# A helical minibinder against a serine/threonine protein phosphatase

The binder covers a patch of a serine/threonine protein phosphatase where strands, their neighbouring loops and one face of a helix meet. This surface mixes exposed hydrophobic side chains with many acidic ones and a few arginines. The binder is a 63-residue minibinder with two helices.

Target sequence: MPPESWIEHRRPGDRERLGWIRPDGDGFVAHDALGREATGTVDWLTAEEALEERGLHWLADLYQLDLPDGTRERVRIVEVTPERVVVKVDDFGAVDVVTASYVLPFPAPDTLRPFEGDASTFEGGLLPA

Starting binder sequence: SLIERIFSDIKILNQFNAAFQKYLRMYESGKASDEDIEDMIIKLIKLLEYFREELEKEIKKEQ

All structures and outcomes here are computed rather than measured, so real binding may differ. Each step applies substitutions to the current lead, the best design so far. Target residues are marked as such, and all others belong to the binder.

## Step 1: F16V, A18I, D39E, Y50L

Relative to the starting design, these substitutions are predicted to leave complex formation about unchanged. Val16 still rests on target Trp44, Glu39 keeps the salt bridge to target Arg15, and Leu50 still covers target Ser5 and Pro23. Ile18 has no lasting contact. The replacements seem to do much the same jobs, and the starting design remains the lead.

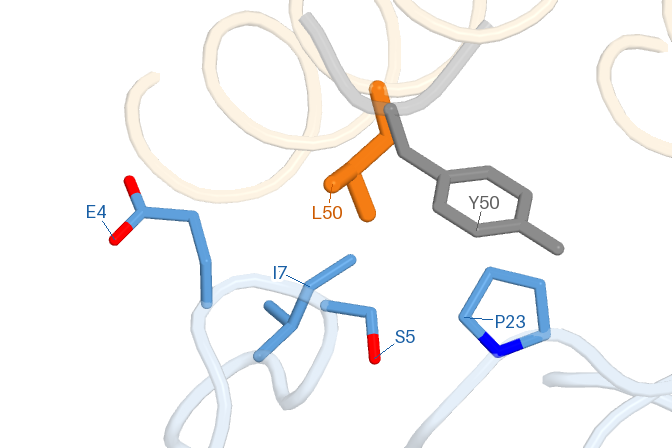
Y50L, with the old side chain in gray, the new one in orange, and target Glu4, Ser5, Ile7 and Pro23 in blue. Dashes in these pictures mark polar contacts in a single prediction; the text goes by what most predictions agree on, which may be fewer bonds.

## Step 2: I12G, E35K, D36K, L47N

This set hurts predicted binding badly and is dropped. No reliable binding arrangement emerges, so the cause is uncertain. Glycine and asparagine remove hydrophobic side chains that lay against target Phe28 and Ile7, while both lysines bring positive charge to positions that faced target Arg15.

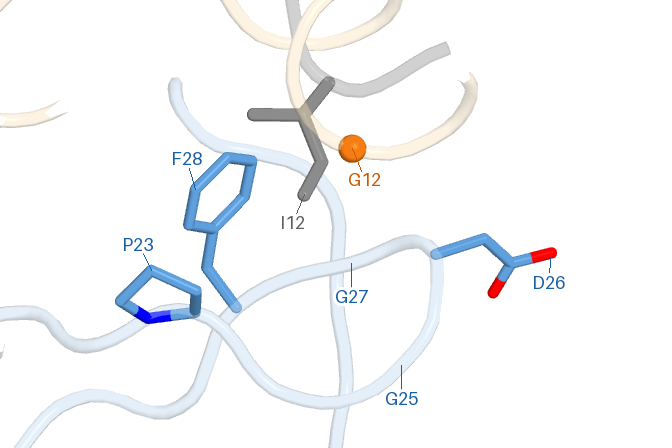
I12G with target Pro23, Gly25, Asp26, Gly27 and Phe28.

## Step 3: A18K, Y23R

With A18K and Y23R, the binder is predicted to be tighter than the current lead. Arg23 keeps the tyrosine's contact with target Pro12 but loses its hydrogen bond to target Glu48, and Lys18 finds no steady partner. Elsewhere, Leu47 gains packing against target Phe28 and Trp44, and Lys46 against target Ile7. Added positive charge may suit this acidic surface, though neither substitution is tested alone. Both carry forward.

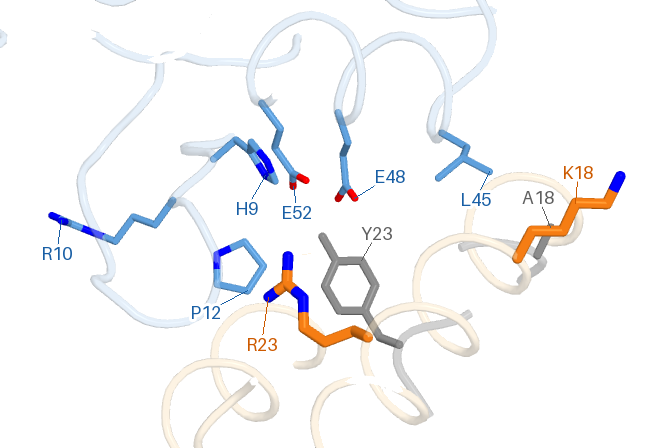
Y23R and A18K with target His9, Arg10, Pro12, Leu45, Glu48 and Glu52.

## Step 4: F16Y, K18H, E35M, K46Q

In the model, these substitutions disfavor complex formation. Tyr16 and Gln46 keep their predecessors' contacts, and His18 stays off the target. Met35 still touches target Arg15 but loses the backbone hydrogen bond, while Arg23 and Met26 leave target Pro12. That lost packing or the removal of two lysines could be responsible. The lead is unchanged.

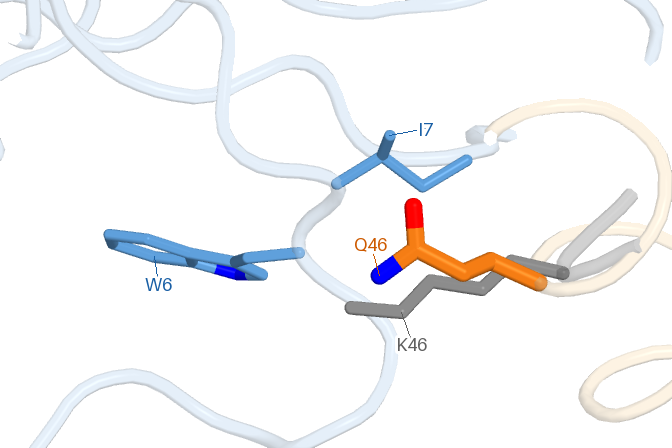
K46Q with target Trp6 and Ile7.

## Step 5: A32M, D36F

This pair sharply weakens modelled binding and is discarded. Met32, in the binder's loop, makes no stable contact. Phe36 still lies against target Pro12, but cannot reproduce the aspartate's hydrogen bond to the target Gly13 backbone or its salt bridge to target Arg15. This target loop probably prefers a small polar partner to a bulky ring.

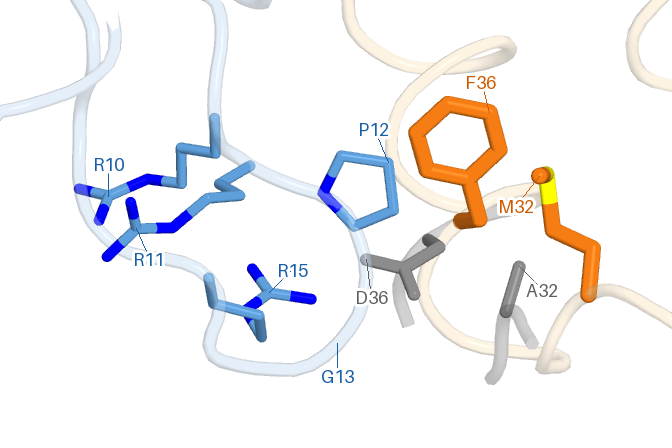
D36F and A32M with target Arg10, Arg11, Pro12, Gly13 and Arg15.

## Step 6: D39N, K43R

The D39N, K43R variant is expected to bind more loosely than the current lead, which stays. Arg43 preserves the lysine's contacts with target Ile7, His9, Trp44 and Glu48. Neutral Asn39, however, only grazes target Arg15, where aspartate formed a salt bridge. The missing charge pair is the likelier cause.

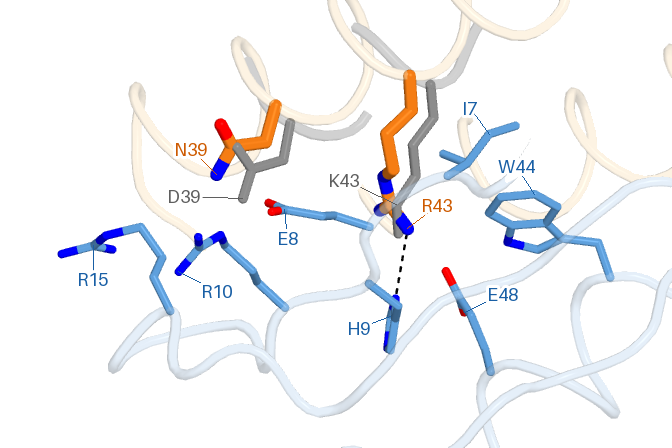
K43R and D39N with target Ile7, His9, Arg10, Arg15, Trp44 and Glu48.

## Step 7: Q15W, M26I, D36F, L47Y

Together these substitutions are predicted to strongly disfavor complex formation, and none is kept. The binder cannot be placed with confidence. Gln15 had hydrogen bonded to the target Trp44 backbone, and Leu47 sat among target Ile7, Phe28 and Trp44. Large rings may crowd both sites, and D36F again removes the aspartate.

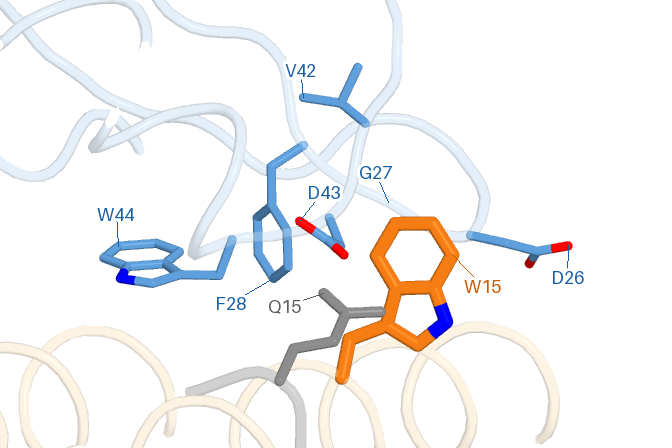
Q15W with target Asp26, Gly27, Phe28, Val42, Asp43 and Trp44.

## Step 8: R23I, K46H

This pair hurts computed binding, so the lead stands. Ile23 still meets target Pro12, and His46 target Ile7, but Glu35 and Asp36 lose polar links to target Arg15. Lys22 switches its salt bridge from target Glu49 to target Glu52. Reduced positive charge may contribute, since the local packing explains little.

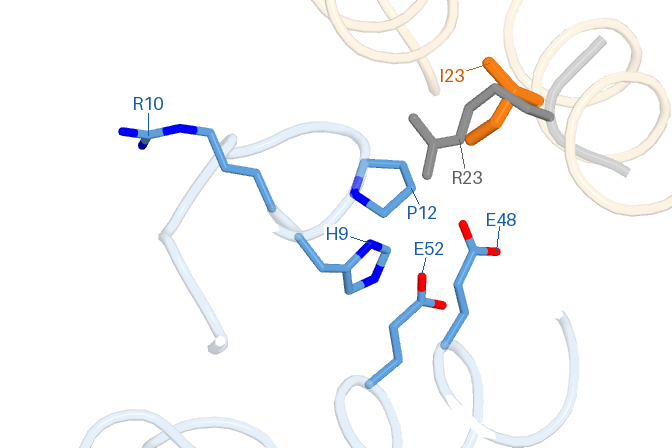
R23I with target His9, Arg10, Pro12, Glu48 and Glu52.

## Step 9: I3K, S8I

The prediction for I3K with S8I is a tighter binder, which becomes the current lead. Lys3 has no steady contact, and Ile8 trades serine's hydrogen bond to target Asp26 for a light touch on target Gly25 and Asp26. The benefit may be indirect: Lys11 forms a salt bridge with target Asp26, Arg23 forms one with target Glu48, and Gln15 meets target Phe28. The gain comes even though Asp36 loses its bridge to target Arg15.

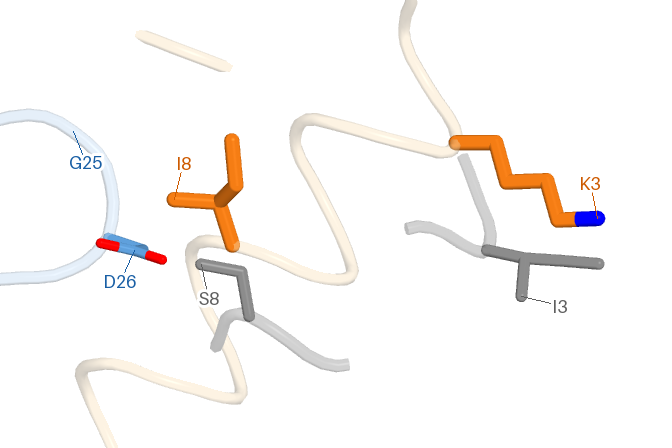
S8I and I3K with target Gly25 and Asp26.

## Step 10: I8L, F16L

Relative to the current lead, this pair strongly disfavors the modelled complex and is dropped. Leu8 rests on target Asp26 and Leu16 remains on target Trp44, but Lys11 and Ile12 both lose hold of target Asp26. These conservative changes may shift the first helix against that loop, though it is unclear which one does so.

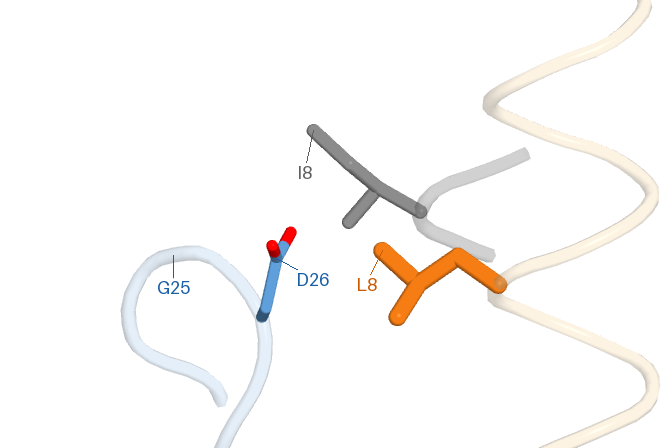
I8L with target Gly25 and Asp26.

## Step 11: I8V, L47A

These substitutions greatly reduce predicted binding, and neither is kept. Val8 contacts target Asp26 while Ile12 lets go of it. Ala47 scarcely reaches target Ile7 and loses target Phe28. Phe51 picks up contact with target Pro23 and Phe28, but apparently cannot replace the leucine's coverage of this hydrophobic patch.

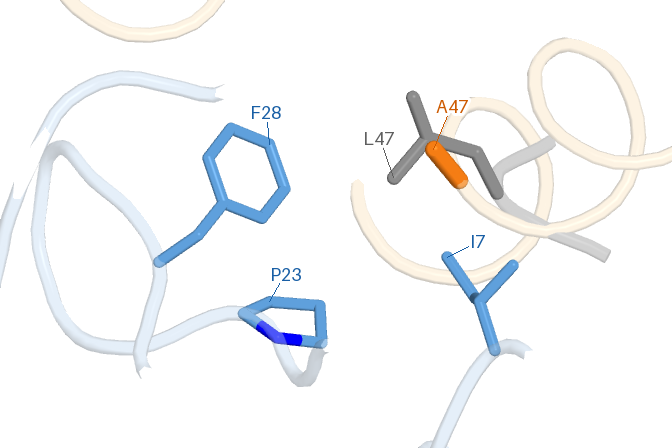
L47A with target Ile7, Pro23 and Phe28.

## Step 12: I8V, D36P, D39S, Y50R

This variant is expected to be far looser than the current lead and is set aside. There is no dependable model of its interface. It removes the aspartates that engaged target Gly13 and Arg15, and proline may distort the second helix. It also puts a charge where Tyr50 covered target Pro23. These effects cannot be separated from each other or from I8V.

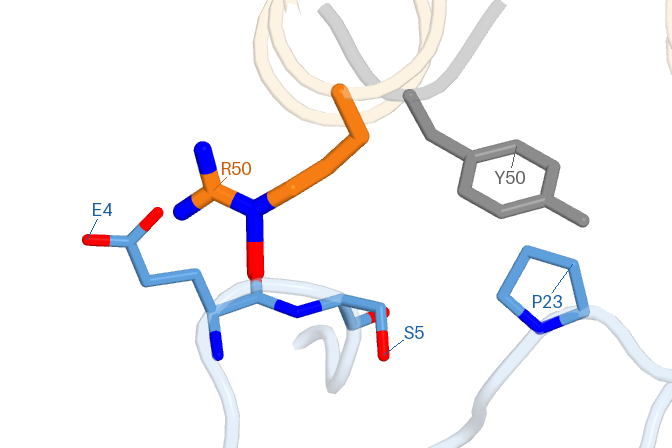
Y50R with target Glu4, Ser5 and Pro23.

## Step 13: Y27R, Y50F

The pair is predicted to disfavor complex formation, leaving the lead in place. Position 27 has no stable target contact before or after, and Phe50 lies on target Pro23 as tyrosine did. The contacts do not explain the decline.

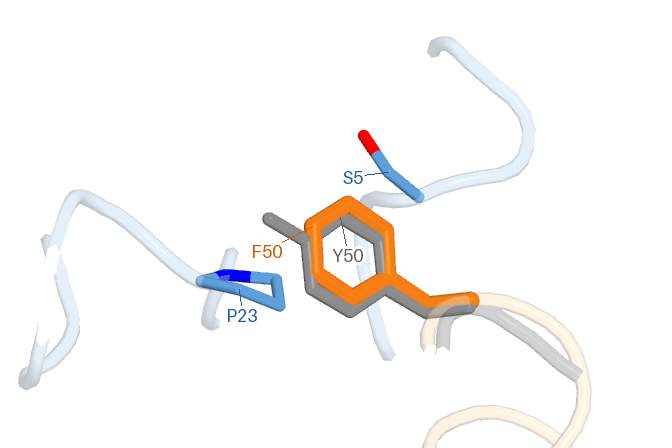
Y50F with target Ser5 and Pro23.

## Step 14: D36Y, L47M

These substitutions hurt modelled binding and are not retained. Met47 keeps target Ile7 and Phe28 and also reaches target Pro23. Tyr36 touches target Pro12 but loses the hydrogen bond to target Gly13, while Arg23 and Met26 come away from target Pro12. The same losses accompanied D36F in step 5, suggesting that a ring here unsettles the neighbouring contacts.

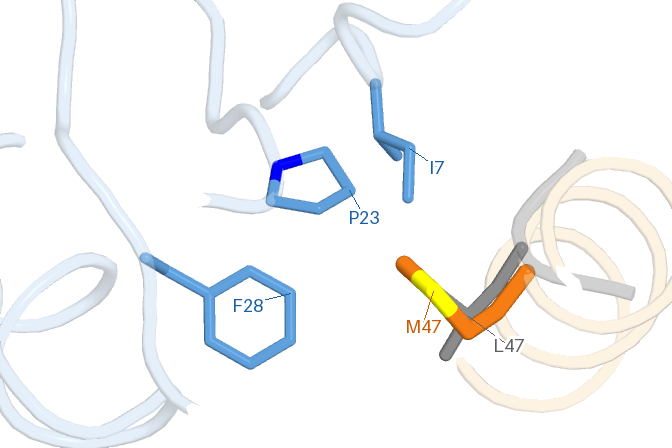
L47M with target Ile7, Pro23 and Phe28.

## Step 15: K11S, I12Q, K43A, K61R

This variant is computed to bind more tightly and becomes the current lead. Gln12 retains isoleucine's packing against target Asp26 and Phe28, and adds hydrogen bonds to the backbone of target Gly25 and Gly27. Ser11 gives up the salt bridge to target Asp26, Ala43 loses target His9 and Trp44, and Arg61 stays off the interface. An amide suits the exposed backbone of a glycine-rich loop and may offset those losses, but its contribution is not isolated.

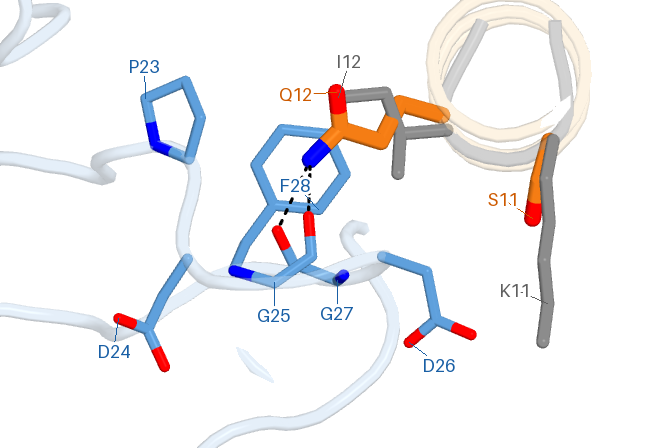
I12Q and K11S with target Pro23, Asp24, Gly25, Asp26, Gly27 and Phe28.

## Step 16: Q12L, A19F, E35A, E53N

In the prediction, this set leaves complex formation essentially unaffected, so the lead stays. Leu12 loses the backbone hydrogen bonds but lies against target Asp26, Gly27 and Phe28. Phe19 extends from target Trp44 to target Glu48, Ala35 still touches target Arg15, and Asn53 removes a like charge near target Glu4. Gains and losses may cancel, as Arg23 also loses its bridge to target Glu48.

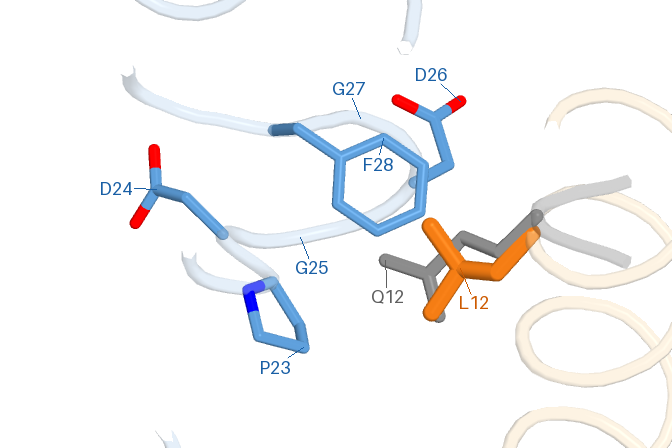
Q12L with target Pro23, Asp24, Gly25, Asp26, Gly27 and Phe28.

## Step 17: Q12L, R52I

This pair neither helps nor hurts predicted binding appreciably and is not adopted. Position 52 has no steady target contact, and Leu12 again packs against the target loop without hydrogen bonding. Leucine seems about as suitable as glutamine here, which cautions against crediting the gain in step 15 to hydrogen bonds alone.

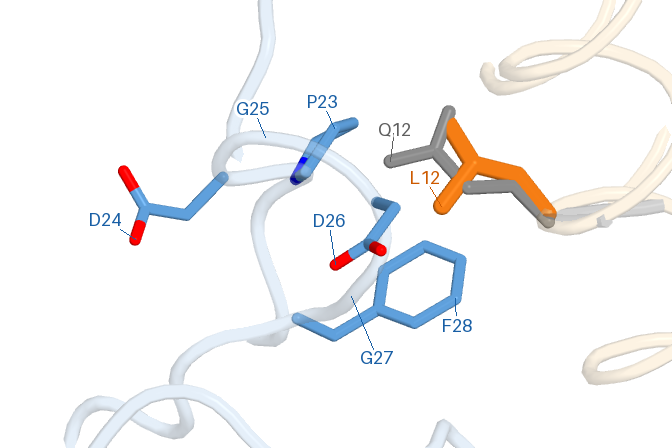
Q12L with the target stretch from Pro23 to Phe28.

## Step 18: Q15S, R23F

With Q15S and R23F, the binder is predicted to be looser than the current lead, and both are dropped. Ser15 keeps the hydrogen bond to the target Trp44 backbone but no longer reaches target Asp26, Phe28 or Asp43. Phe23 loses both the contact with target Pro12 and the salt bridge to target Glu48. Either loss could account for the result.

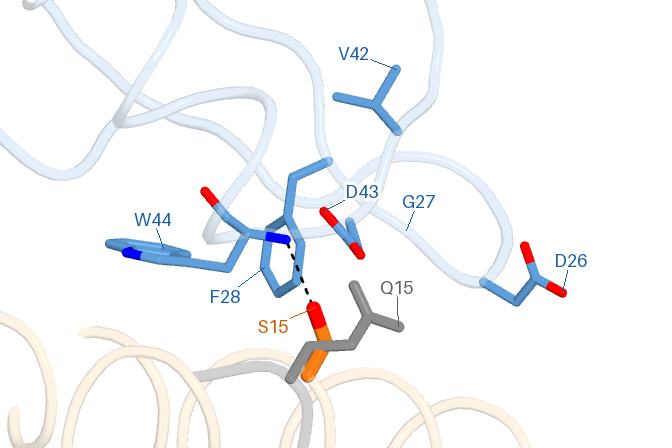
Q15S with target Asp26, Gly27, Phe28, Val42, Asp43 and Trp44.

## The resulting design

The best design is the one from step 15, carrying I3K, S8I, K11S, I12Q, A18K, Y23R, K43A and K61R. Its predicted binding is far better than that of the starting design, and its interface is modelled with confidence.

Final binder sequence: SLKERIFIDISQLNQFNKAFQKRLRMYESGKASDEDIEDMIIALIKLLEYFREELEKEIKREQ

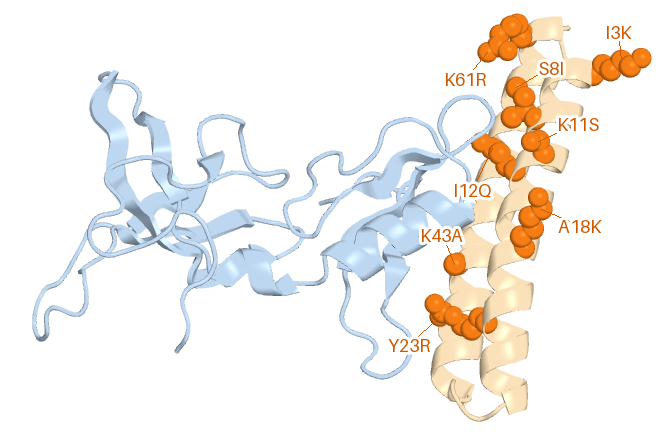
The final complex, with the target in pale blue, the binder in pale orange, and side chains that differ from the start as orange spheres.

## What this target wants from a binder

Because substitutions always come in groups, preferences at single positions are inferences. On the first helix, the predictions favor a firm hold on the target stretch from Gly25 to Phe28. Glutamine or leucine serves at position 12, with Ile8 alongside, while Gln15 is long enough to link the backbones of target Asp26 and Trp44. Phe16 and Ala19 cover target Trp44. Positive side chains suit the target's acidic helix, with Lys22 pairing with target Glu49 and Arg23 with target Glu48.

On the second helix, the predictions favor aspartate at position 36, against target Pro12 and Gly13, and an acidic side chain at position 39, facing target Arg15. Position 47 appears to need a leucine-sized hydrophobic group over target Ile7 and Phe28, and Tyr50 covers target Ser5 and Pro23. The lysines at positions 11 and 43 can be given up, at least alongside Gln12.

The predictions argue against rings, proline or lysine at position 36, a neutral residue at 39, small or polar residues at 47, a much larger or smaller residue at 15, and hydrophobic replacements for Arg23.